# Substitutions in an antibody Fv against a WGR domain-containing protein

In the starting model, the Fv covers a surface of strands and loops on a WGR domain-containing protein from Anaerolineaceae, including exposed nonpolar side chains and the C-terminal tail of the sequence shown. All structures and binding outcomes here are predicted, not measured.

Target: MHLPGERLCYNLSMLMIKFVPEQKMARFYEVHVQSTLLDSHAVVCTWGSIKNGYHRVRMIKTQSIDEAEKIAKRIIQKKTKKGYAEMGP

Starting design: VH: QVQLQQSGAELVRPGASVTLSCKASGYNITRGLMHWVKQTPVHGLEWIGTIIPIDDFTAYNQKFKGKAILTAGKSSSTAYMELRSLTSEDSAVYYCTGVTPYSVYWGQGTLVTVSA VL: DVVMTQTPLSLPVSLGDQASISCRSSQSVQSSYGNSYLHWYLQKPGQSPNLLIYKASNRASGVPDRFSGSGSGTDFTLKISRVEAEDLGVYFCSQSLGIIRTFGGGTKLEIK

Computed backbone of the complex, before any changes:
């Protein structure tokens, strides 16, 4: 979601995948930190089943880039404990 | 130890099809992604497509749509790529590359030669 | 798609020389943690590509410390401090930000 009157600056993203053999499913979770030139910052999370193409999006608006990065790190840590992992090269 | 063992070299005629295989040992391919890569002197390494064997999701480089078809045998831990309607432009070395959490593996490559 | 551009295409050297190879991506390959999903491979003659450097600057297991990677965002460099005969071959950068992989065109490191 773009804020009115602001220009988006794409800064950072991370994609994680979880393989769920019992459901014959691969799930993804993507986190990126989004900033605008007008000092608007957010953490954008996108997740779902890879095969379906269906996904959900959540945006967490923050007051600073530092806050956004801290939130992103916490989300990544939580998802890693649930079996999501970044893929190898 | 993880290995990706690819099928042997192919000498094929224009217009034919060929299916290449990539067998994983040391892990089952349902725990990762499998990419296929074409190598020629002119174009270097080109990503052909990806299969996620656990749910048969595929994504293709637009250049190779209709040329390549990716499938997988989950119980045999083997990925397959069919190359259709072969021309001399399809002569190349083809690699499978398996990607798991934090790791990457490459097969040894399969030479395909398309000759009249 | 993320386009990867390598320079130079050919890099003739004498053994013991320093070597430097550049890779530029058409868009940032940097993650939320600041890690860059930019990797370097060496393909020696007759072999498949072998991982040298992952996430811009981390040496893969068994890779000598004469190999170093640097850069962030869109501009990346691989350096070899003292080229040895076993270092000859073709170097590729690649990106893995998403599921799709794209590769640089390659740099052939060869003896003058």
């Amino acid at each position: 979601m773009h804020l009115p009157g602001e220009r988006l600056c794409y800064n950072l993203s991370m994609l994680m995948i979880k393989f769920v053999p019992e459901q014959k499913m691969a799930r993804f979770y993507e986190v990126h930190v989004q900033s605008t030139l007008l000092d608007s910052h957010a953490v954008v999370c996108t997740w779902g089943s890879i095969k379906n193409g269906y996904h959900r999006v959540r945006m967490i608006k923050t007051q600073s880039i530092d806050e956004a990065e801290k939130i992103a790190k916490r989300i990544i840590q939580k998802k890693t404990k649930k079996g999501y992992a970044e893929m190898g090269p | 130890q993880v290995q990706l063992q690819q099928s042997g070299a192919e000498l094929v005629r224009p217009g034919a099809s060929v299916t290449l295989s990539c067998k994983a040992s040391g892990y089952n391919i349902t725990r990762g992604l499998m990419h296929w890569v074409k190598q020629t002197p002119v174009h270097g390494l080109e990503w052909i497509g990806t299969i996620i064997p656990i749910d048969d999701f595929t994504a293709y480089n637009q250049k190779f749509k209709g040329k390549a078809i990716l499938t997988a045998g989950k119980s045999s831990s083997t990925a397959y790529m069919e190359l259709r309607s072969l021309t001399s432009e399809d002569s190349a070395v083809y690699y499978c590359t398996g990607v798991t959490p934090y790791s990457v593996y490459w097969g040894q490559g399969t030479l395909v030669t398309v000759s009249a | 798609d993320v386009v990867m551009t390598q320079t130079p295409l050919s890099l003739p050297v004498s053994l013991g020389d320093q070597a430097s190879i550049s890779c530029r991506s058409s868009q940032s390959v940097q993650s939320s943690y600041g890690n860059s999903y930019l990797h370097w491979y060496l393909q020696k003659p007759g072999q498949s590509p072998n991982l040298l450097i992952y996430k811009a600057s981390n040496r893969a297991s068994g890779v000598p410390d004469r190999f170093s990677g640097s850069g962030s965002g869109t501009d990346f460099t691989l350096k070899i401090s003292r080229v040895e005969a076993e270092d000859l071959g073709v170097y590729f950068c690649s990106q893995s930000l998403g599921i799709i992989r794209t590769f640089g065109g390659g740099t052939k490191l060869e003896i003058k």

Numbering runs sequentially along each chain. Binder residues carry the label VH or VL, and unlabelled residues belong to the target. Each trial modifies the incumbent, the best design so far.

Trial 1. The substitutions are VH isoleucine 54 to valine, VL serine 31 to asparagine and VL tyrosine 33 to leucine. VH Ile54 lies against Phe19, Pro21 and Lys24 to Ala26, VL Ser31 grazes Leu12 to Met14, and VL Tyr33 meets Met14, Lys73 and Ile76. Predicted binding improves, and all three are carried forward. VH Val54 gives up Phe19, VL Leu33 keeps only Met14, and VH Leu33 leaves Ile17, while VL Asn31 settles against Ser13 and VH Thr30 reaches Pro21. Smaller side chains may let the loops seat better, though no substitution is isolated.

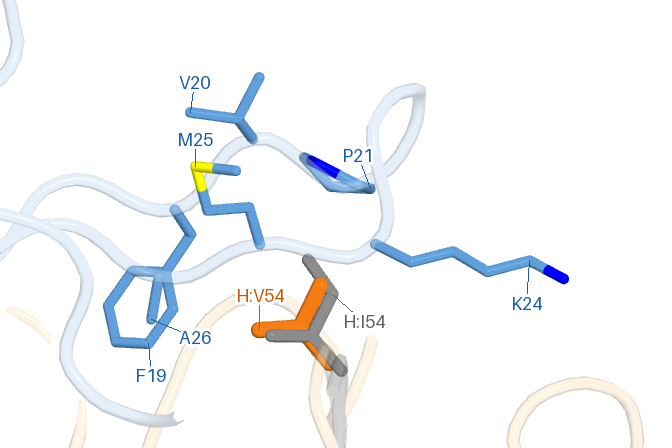
VH isoleucine 54 to valine near Phe19, Pro21 and Met25, with the old side chain gray, the new one orange and target residues blue. The close-ups each come from a single predicted structure, whose polar contacts are dashed; a bond that most other predictions lack is treated as absent in the text.

Trial 2. VH leucine 33 to valine accompanies VH valine 54 to tryptophan. The leucine touches Phe19 and Met87, and the valine Pro21 and Lys24 to Ala26. For this variant, computed binding strength shrinks sharply. No reliable pose emerges, possibly because one nonpolar contact is shortened while the other is overfilled.

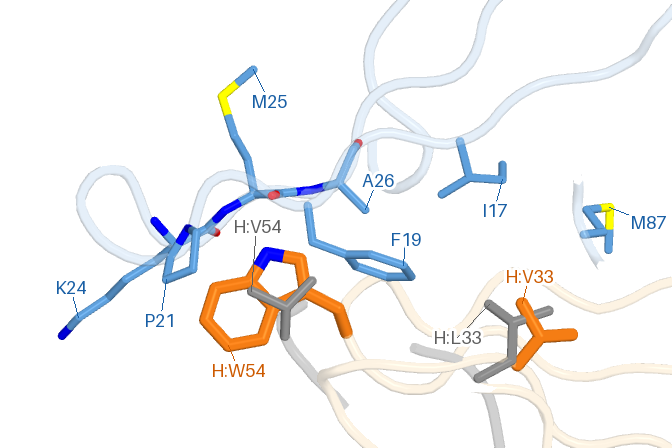
VH valine 54 to tryptophan and VH leucine 33 to valine, near Phe19, Pro21 and Met87.

Trial 3. This trial combines VH aspartate 55 to phenylalanine, VL tyrosine 54 to phenylalanine and VL leucine 97 to valine. VH Asp55 rests against Lys51 and hydrogen-bonds to it through its own backbone, framework VL Tyr54 brushes Pro89, and VL Leu97 has no stable contact. Predicted binding goes down steeply. The pose is uncertain, but removing a negative charge beside Lys51 is a plausible cost.

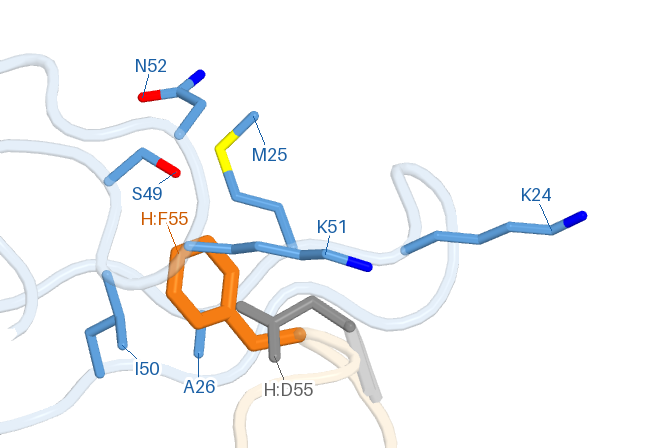
VH aspartate 55 to phenylalanine, overlaid on the incumbent's pose near Ile50 and Lys51.

Trial 4. VH arginine 31 to tyrosine alters a light contact with Phe19 and Pro21, and VH aspartate 55 to glutamine alters the partner of Lys51. In the modelled complex, the variant binds less favorably than the incumbent. VH Tyr31 meets Pro21, and VH Gln55 adds hydrogen bonds to Ser49 and the backbone of Ile50 and Lys51. However, VH Leu33 loses Phe19, VH Phe57 loses Lys51, and VH Tyr102 loses its backbone bond to Glu86, which may outweigh the local gains.

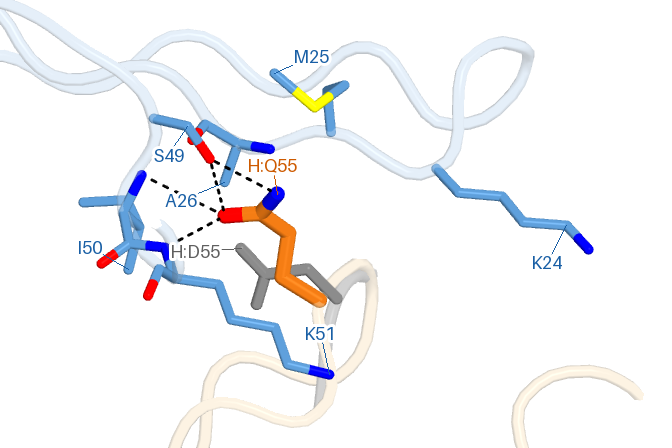
VH aspartate 55 to glutamine beside Ser49, Ile50 and Lys51.

Trial 5. The binder is altered by VH leucine 33 to alanine, VH valine 54 to isoleucine and VL leucine 97 to tyrosine. The first site contacts Phe19 and Met87, the second the Pro21 patch, and the third nothing consistently. Its predicted grip is greatly loosened. With no dependable pose, the loss of leucine's nonpolar bulk in VH is only a candidate explanation.

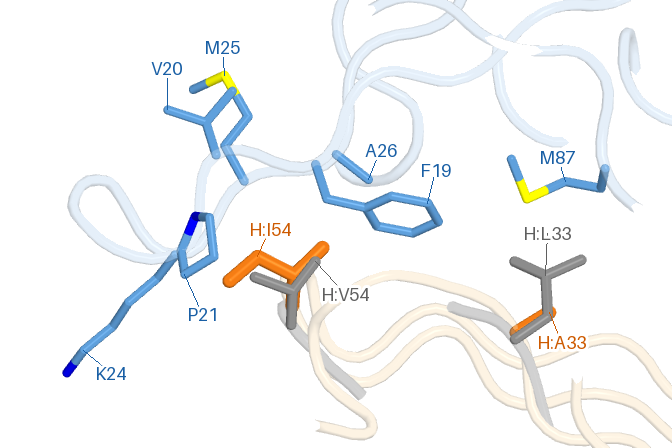
VH valine 54 to isoleucine and VH leucine 33 to alanine, overlaid on the incumbent's pose near Phe19, Pro21 and Met87.

Trial 6. VH proline 101 to leucine joins VL serine 96 to alanine and VL isoleucine 100 to valine. The proline sits on Ala85 and Met87, the serine skims Pro89, and the isoleucine lacks a steady partner. As modelled, the variant is seemingly a weaker binder. VH Leu101 trades Met87 for Phe19 and VL Ala96 meets Pro89, but losses include the backbone bond between VH Thr100 and Gly88. Proline may help shape the loop for that bond.

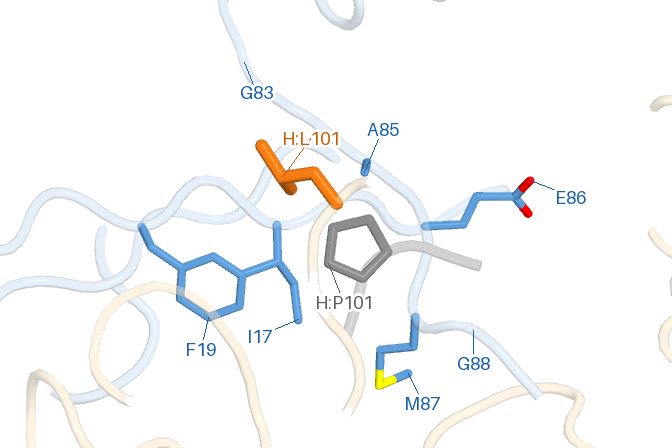
VH proline 101 to leucine among Phe19, Ala85, Met87 and Gly88.

Trial 7. The substitutions are VH isoleucine 52 to tryptophan, VL leucine 33 to histidine and VL tyrosine 54 to tryptophan. The old residues touch Ile50, Met14 and, marginally, Pro89, respectively. Predicted binding worsens greatly. The binder cannot be placed with confidence; the indoles may crowd the interface, or histidine may suit Met14 poorly.

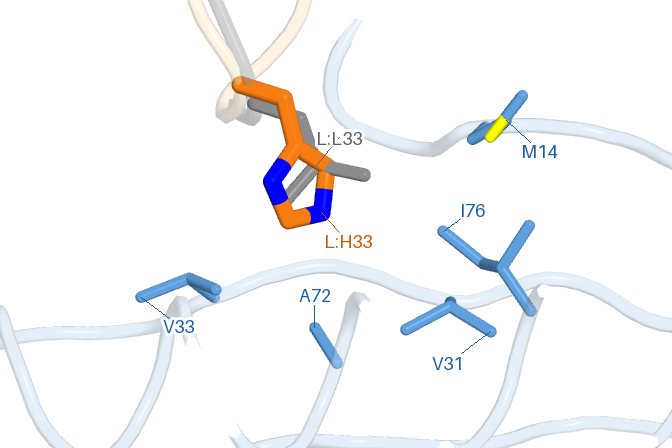
VL leucine 33 to histidine, overlaid on the incumbent's pose near Met14 and Ile76.

Trial 8. VH glycine 32 to aspartate changes a residue at the edge of Phe19, and VH proline 101 to valine changes the contact with Ala85 and Met87. Computed binding strength shrinks severely. No trustworthy pose results. A charge beside an aromatic ring could be costly, as could replacing two residues with distinctive backbone preferences.

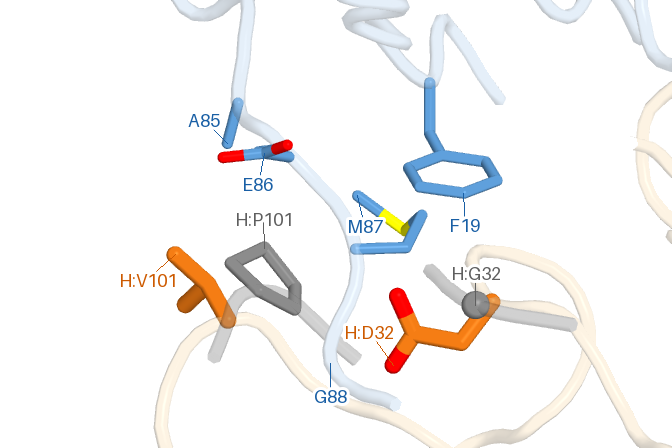
VH proline 101 to valine and VH glycine 32 to aspartate, overlaid on the incumbent's pose near Phe19 and Met87.

Trial 9. VH isoleucine 52 to serine and VH aspartate 55 to histidine replace partners of Ile50 and Lys51, respectively. Expected binding goes down by a wide margin. The model settles on no clear pose, perhaps because the loop surrenders both a nonpolar contact and a complementary charge.

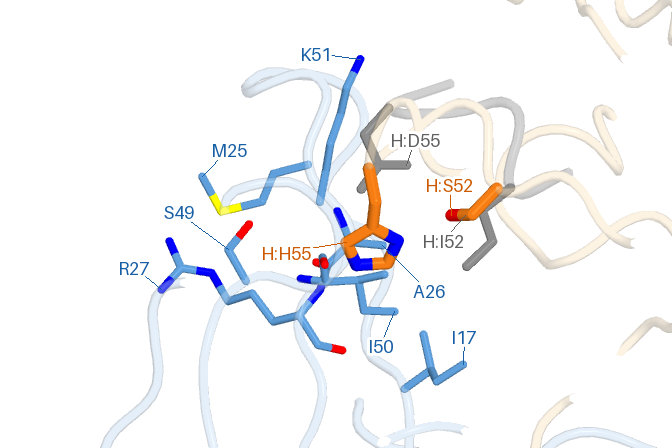
VH aspartate 55 to histidine and VH isoleucine 52 to serine, overlaid on the incumbent's pose near Ile50 and Lys51.

Trial 10. VL asparagine 31 to tyrosine is paired with VL tyrosine 37 to arginine. The asparagine touches Ser13, and the original tyrosine lies against Glu86 and hydrogen-bonds to it. The modelled variant binds about as favorably as the incumbent, which is retained. VL Arg37 forms a salt bridge with Glu86 and bonds to the backbone of Met87 and Gly88, while VL Tyr31 gains Met14 as VL Leu33 loses it. The cost of stripping water from charged groups may offset the new bonds.

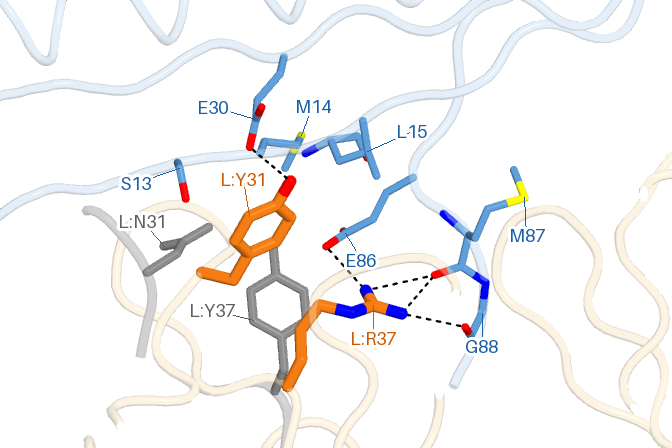
VL asparagine 31 to tyrosine and VL tyrosine 37 to arginine, near Ser13, Met14 and Glu86.

Trial 11. The binder receives VH valine 54 to isoleucine, at the Pro21 patch, and VL isoleucine 99 to valine, at a site without lasting contact. Its predicted grip is loosened. VH Ile54 keeps the valine's partners and VL Val99 gains none, but VH Thr30 loses Pro21. That contact is also absent in the starting design, suggesting that valine fits this VH site better, although the VL substitution may contribute.

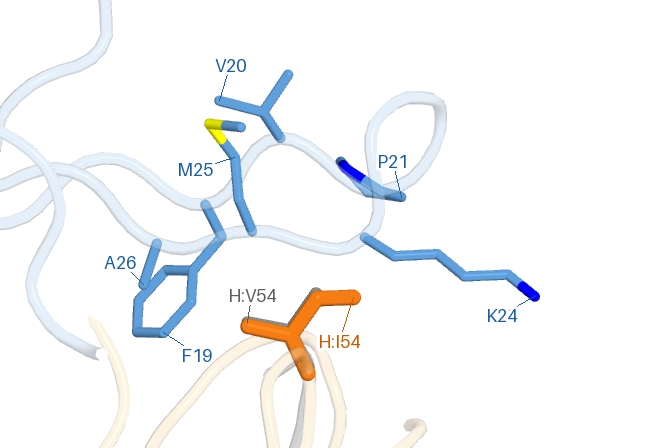
VH valine 54 to isoleucine against Pro21, Lys24, Met25 and Ala26.

Trial 12. This trial makes VH proline 101 to alanine, VH tyrosine 102 to asparagine and VL serine 96 to glutamate. The proline contacts Ala85 and Met87, the tyrosine pairs backbones with Glu86, and the serine grazes Pro89. As modelled, the variant seems little different as a binder, and the incumbent stays. All three sites lose contact to some degree, and the salt bridge from VL Lys55 to Glu86 disappears. New hydrogen bonds from VL Asn31 to Glu86 and VL Ser32 to Ser13 may compensate.

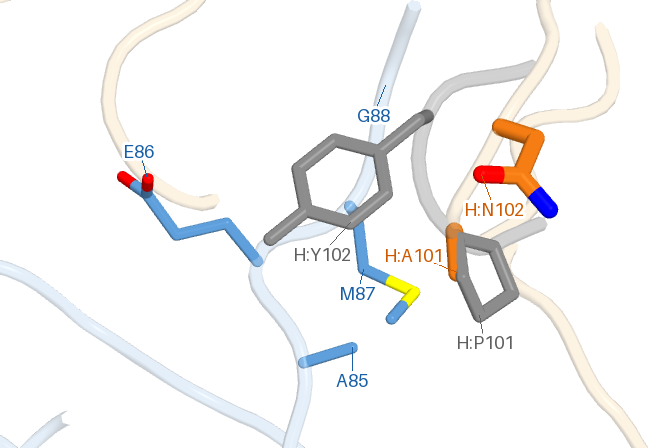
VH proline 101 to alanine and VH tyrosine 102 to asparagine, alongside Ala85 to Gly88.

Trial 13. VH proline 101 to aspartate, over Ala85 and Met87, comes with VL isoleucine 100 to valine, which has no regular partner. Predicted binding worsens sharply. The pose shifts, VH Asp101 only brushes Glu86, and VH contacts with Pro21, Ile50 and Lys51 are lost. Repulsion from Glu86 at a formerly nonpolar contact is a likely contributor.

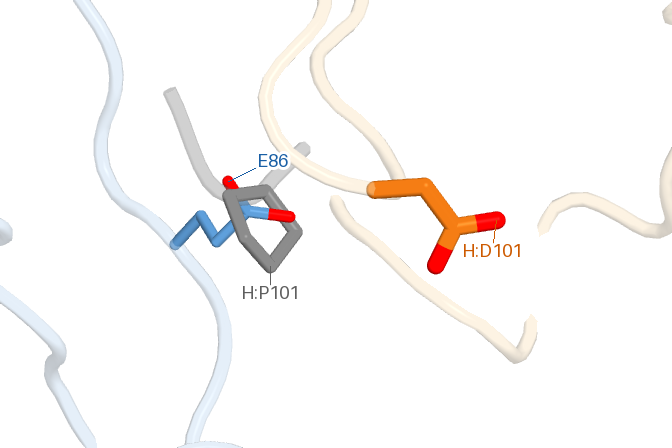
VH proline 101 to aspartate near Glu86, with the incumbent overlaid on the variant's pose.

Trial 14. VL valine 29 to leucine and VL glutamine 30 to valine replace two residues without persistent target contacts. Computed binding strength grows, and both are carried forward. VL Val30 rests on Leu12, while VL Leu29 still has no steady partner. VL Asn31 bonds to Glu86, VL Ser32 pairs backbones with Ser13, and VH Leu33 regains Ile17. A nonpolar, strand-favoring valine may help align the loop with the target strand, though the two effects are not separated.

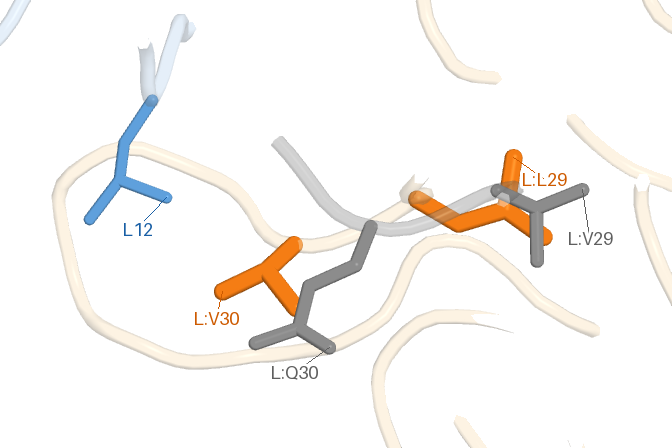
VL glutamine 30 to valine and VL valine 29 to leucine, near Leu12.

Trial 15. VH threonine 100 to aspartate accompanies VL tyrosine 37 to leucine. The threonine shares a backbone hydrogen bond with Gly88, and the tyrosine touches and hydrogen-bonds to Glu86. In the modelled complex, the variant binds more favorably than the incumbent and replaces it. VH Asp100 keeps the backbone bond, and VL Leu37 touches Glu86 without a hydrogen bond. VL Asn31 gains Met14 and VL Ser32 engages Ser13 further, although VH Leu33 loses Ile17. The smaller leucine may let its loop approach more closely; the contacts reveal no role for the new charge.

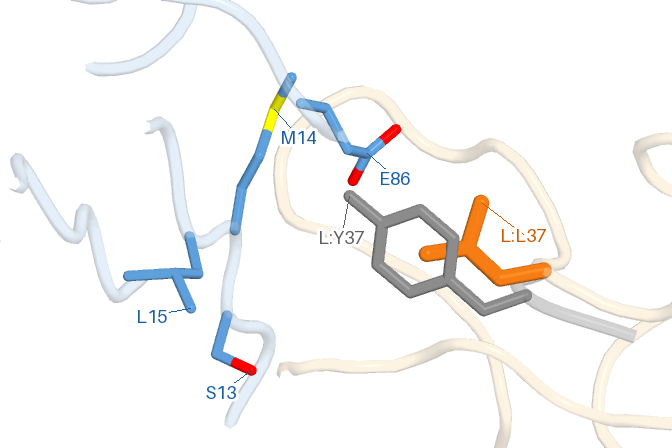
VL tyrosine 37 to leucine near Ser13, Met14, Leu15 and Glu86.

The design from trial 15 is the best overall, with a confidently modelled interface and far better predicted binding than the start. It carries VH Val54 and VH Asp100, together with VL Leu29, VL Val30, VL Asn31, VL Leu33 and VL Leu37.

Final design: VH: QVQLQQSGAELVRPGASVTLSCKASGYNITRGLMHWVKQTPVHGLEWIGTIIPVDDFTAYNQKFKGKAILTAGKSSSTAYMELRSLTSEDSAVYYCTGVDPYSVYWGQGTLVTVSA VL: DVVMTQTPLSLPVSLGDQASISCRSSQSLVNSLGNSLLHWYLQKPGQSPNLLIYKASNRASGVPDRFSGSGSGTDFTLKISRVEAEDLGVYFCSQSLGIIRTFGGGTKLEIK

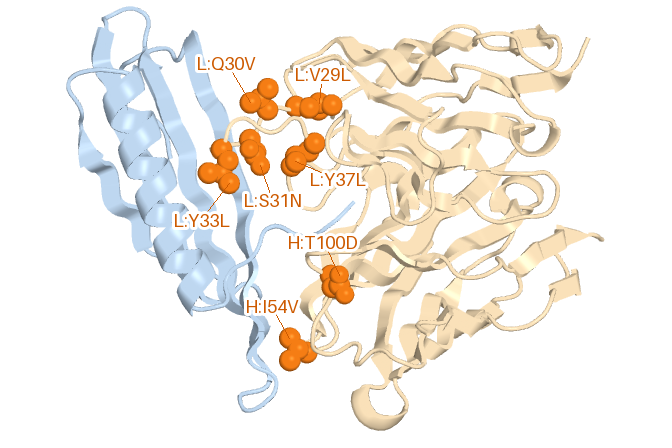
The final complex, with the target pale blue, the binder pale orange and side chains that differ from the start as orange spheres.

The predictions favor moderately sized nonpolar side chains supported by backbone hydrogen bonds, although every preference is inferred from grouped substitutions. On one side, this means VH Leu33 on Phe19 and Met87, VH Ile52 and VH Phe57 on Ile50, compact VH Val54 by Pro21, and acidic VH Asp55 beside Lys51. Along the tail, it means VH Pro101 over Ala85 and Met87, the backbone of VH Asp100 bonded to Gly88, and VL Arg101 bonded to the backbone of Gly88 and Pro89. Along Leu12 to Met14, it means aliphatic VL Val30 and VL Leu33 flanking small, polar VL Asn31 and VL Ser32, with VL Leu37 nearby on Glu86.

The predictions disfavor combinations that shorten VH Leu33, put tryptophan at VH 52 or VH 54, replace VH Asp55, or put aspartate at VH 32 or VH 101. At VH 101, variants with leucine or valine also fare worse, while one with alanine holds level. Added hydrogen bonds or salt bridges do not by themselves ensure better predicted binding, so a substitution is best judged by how the whole interface responds.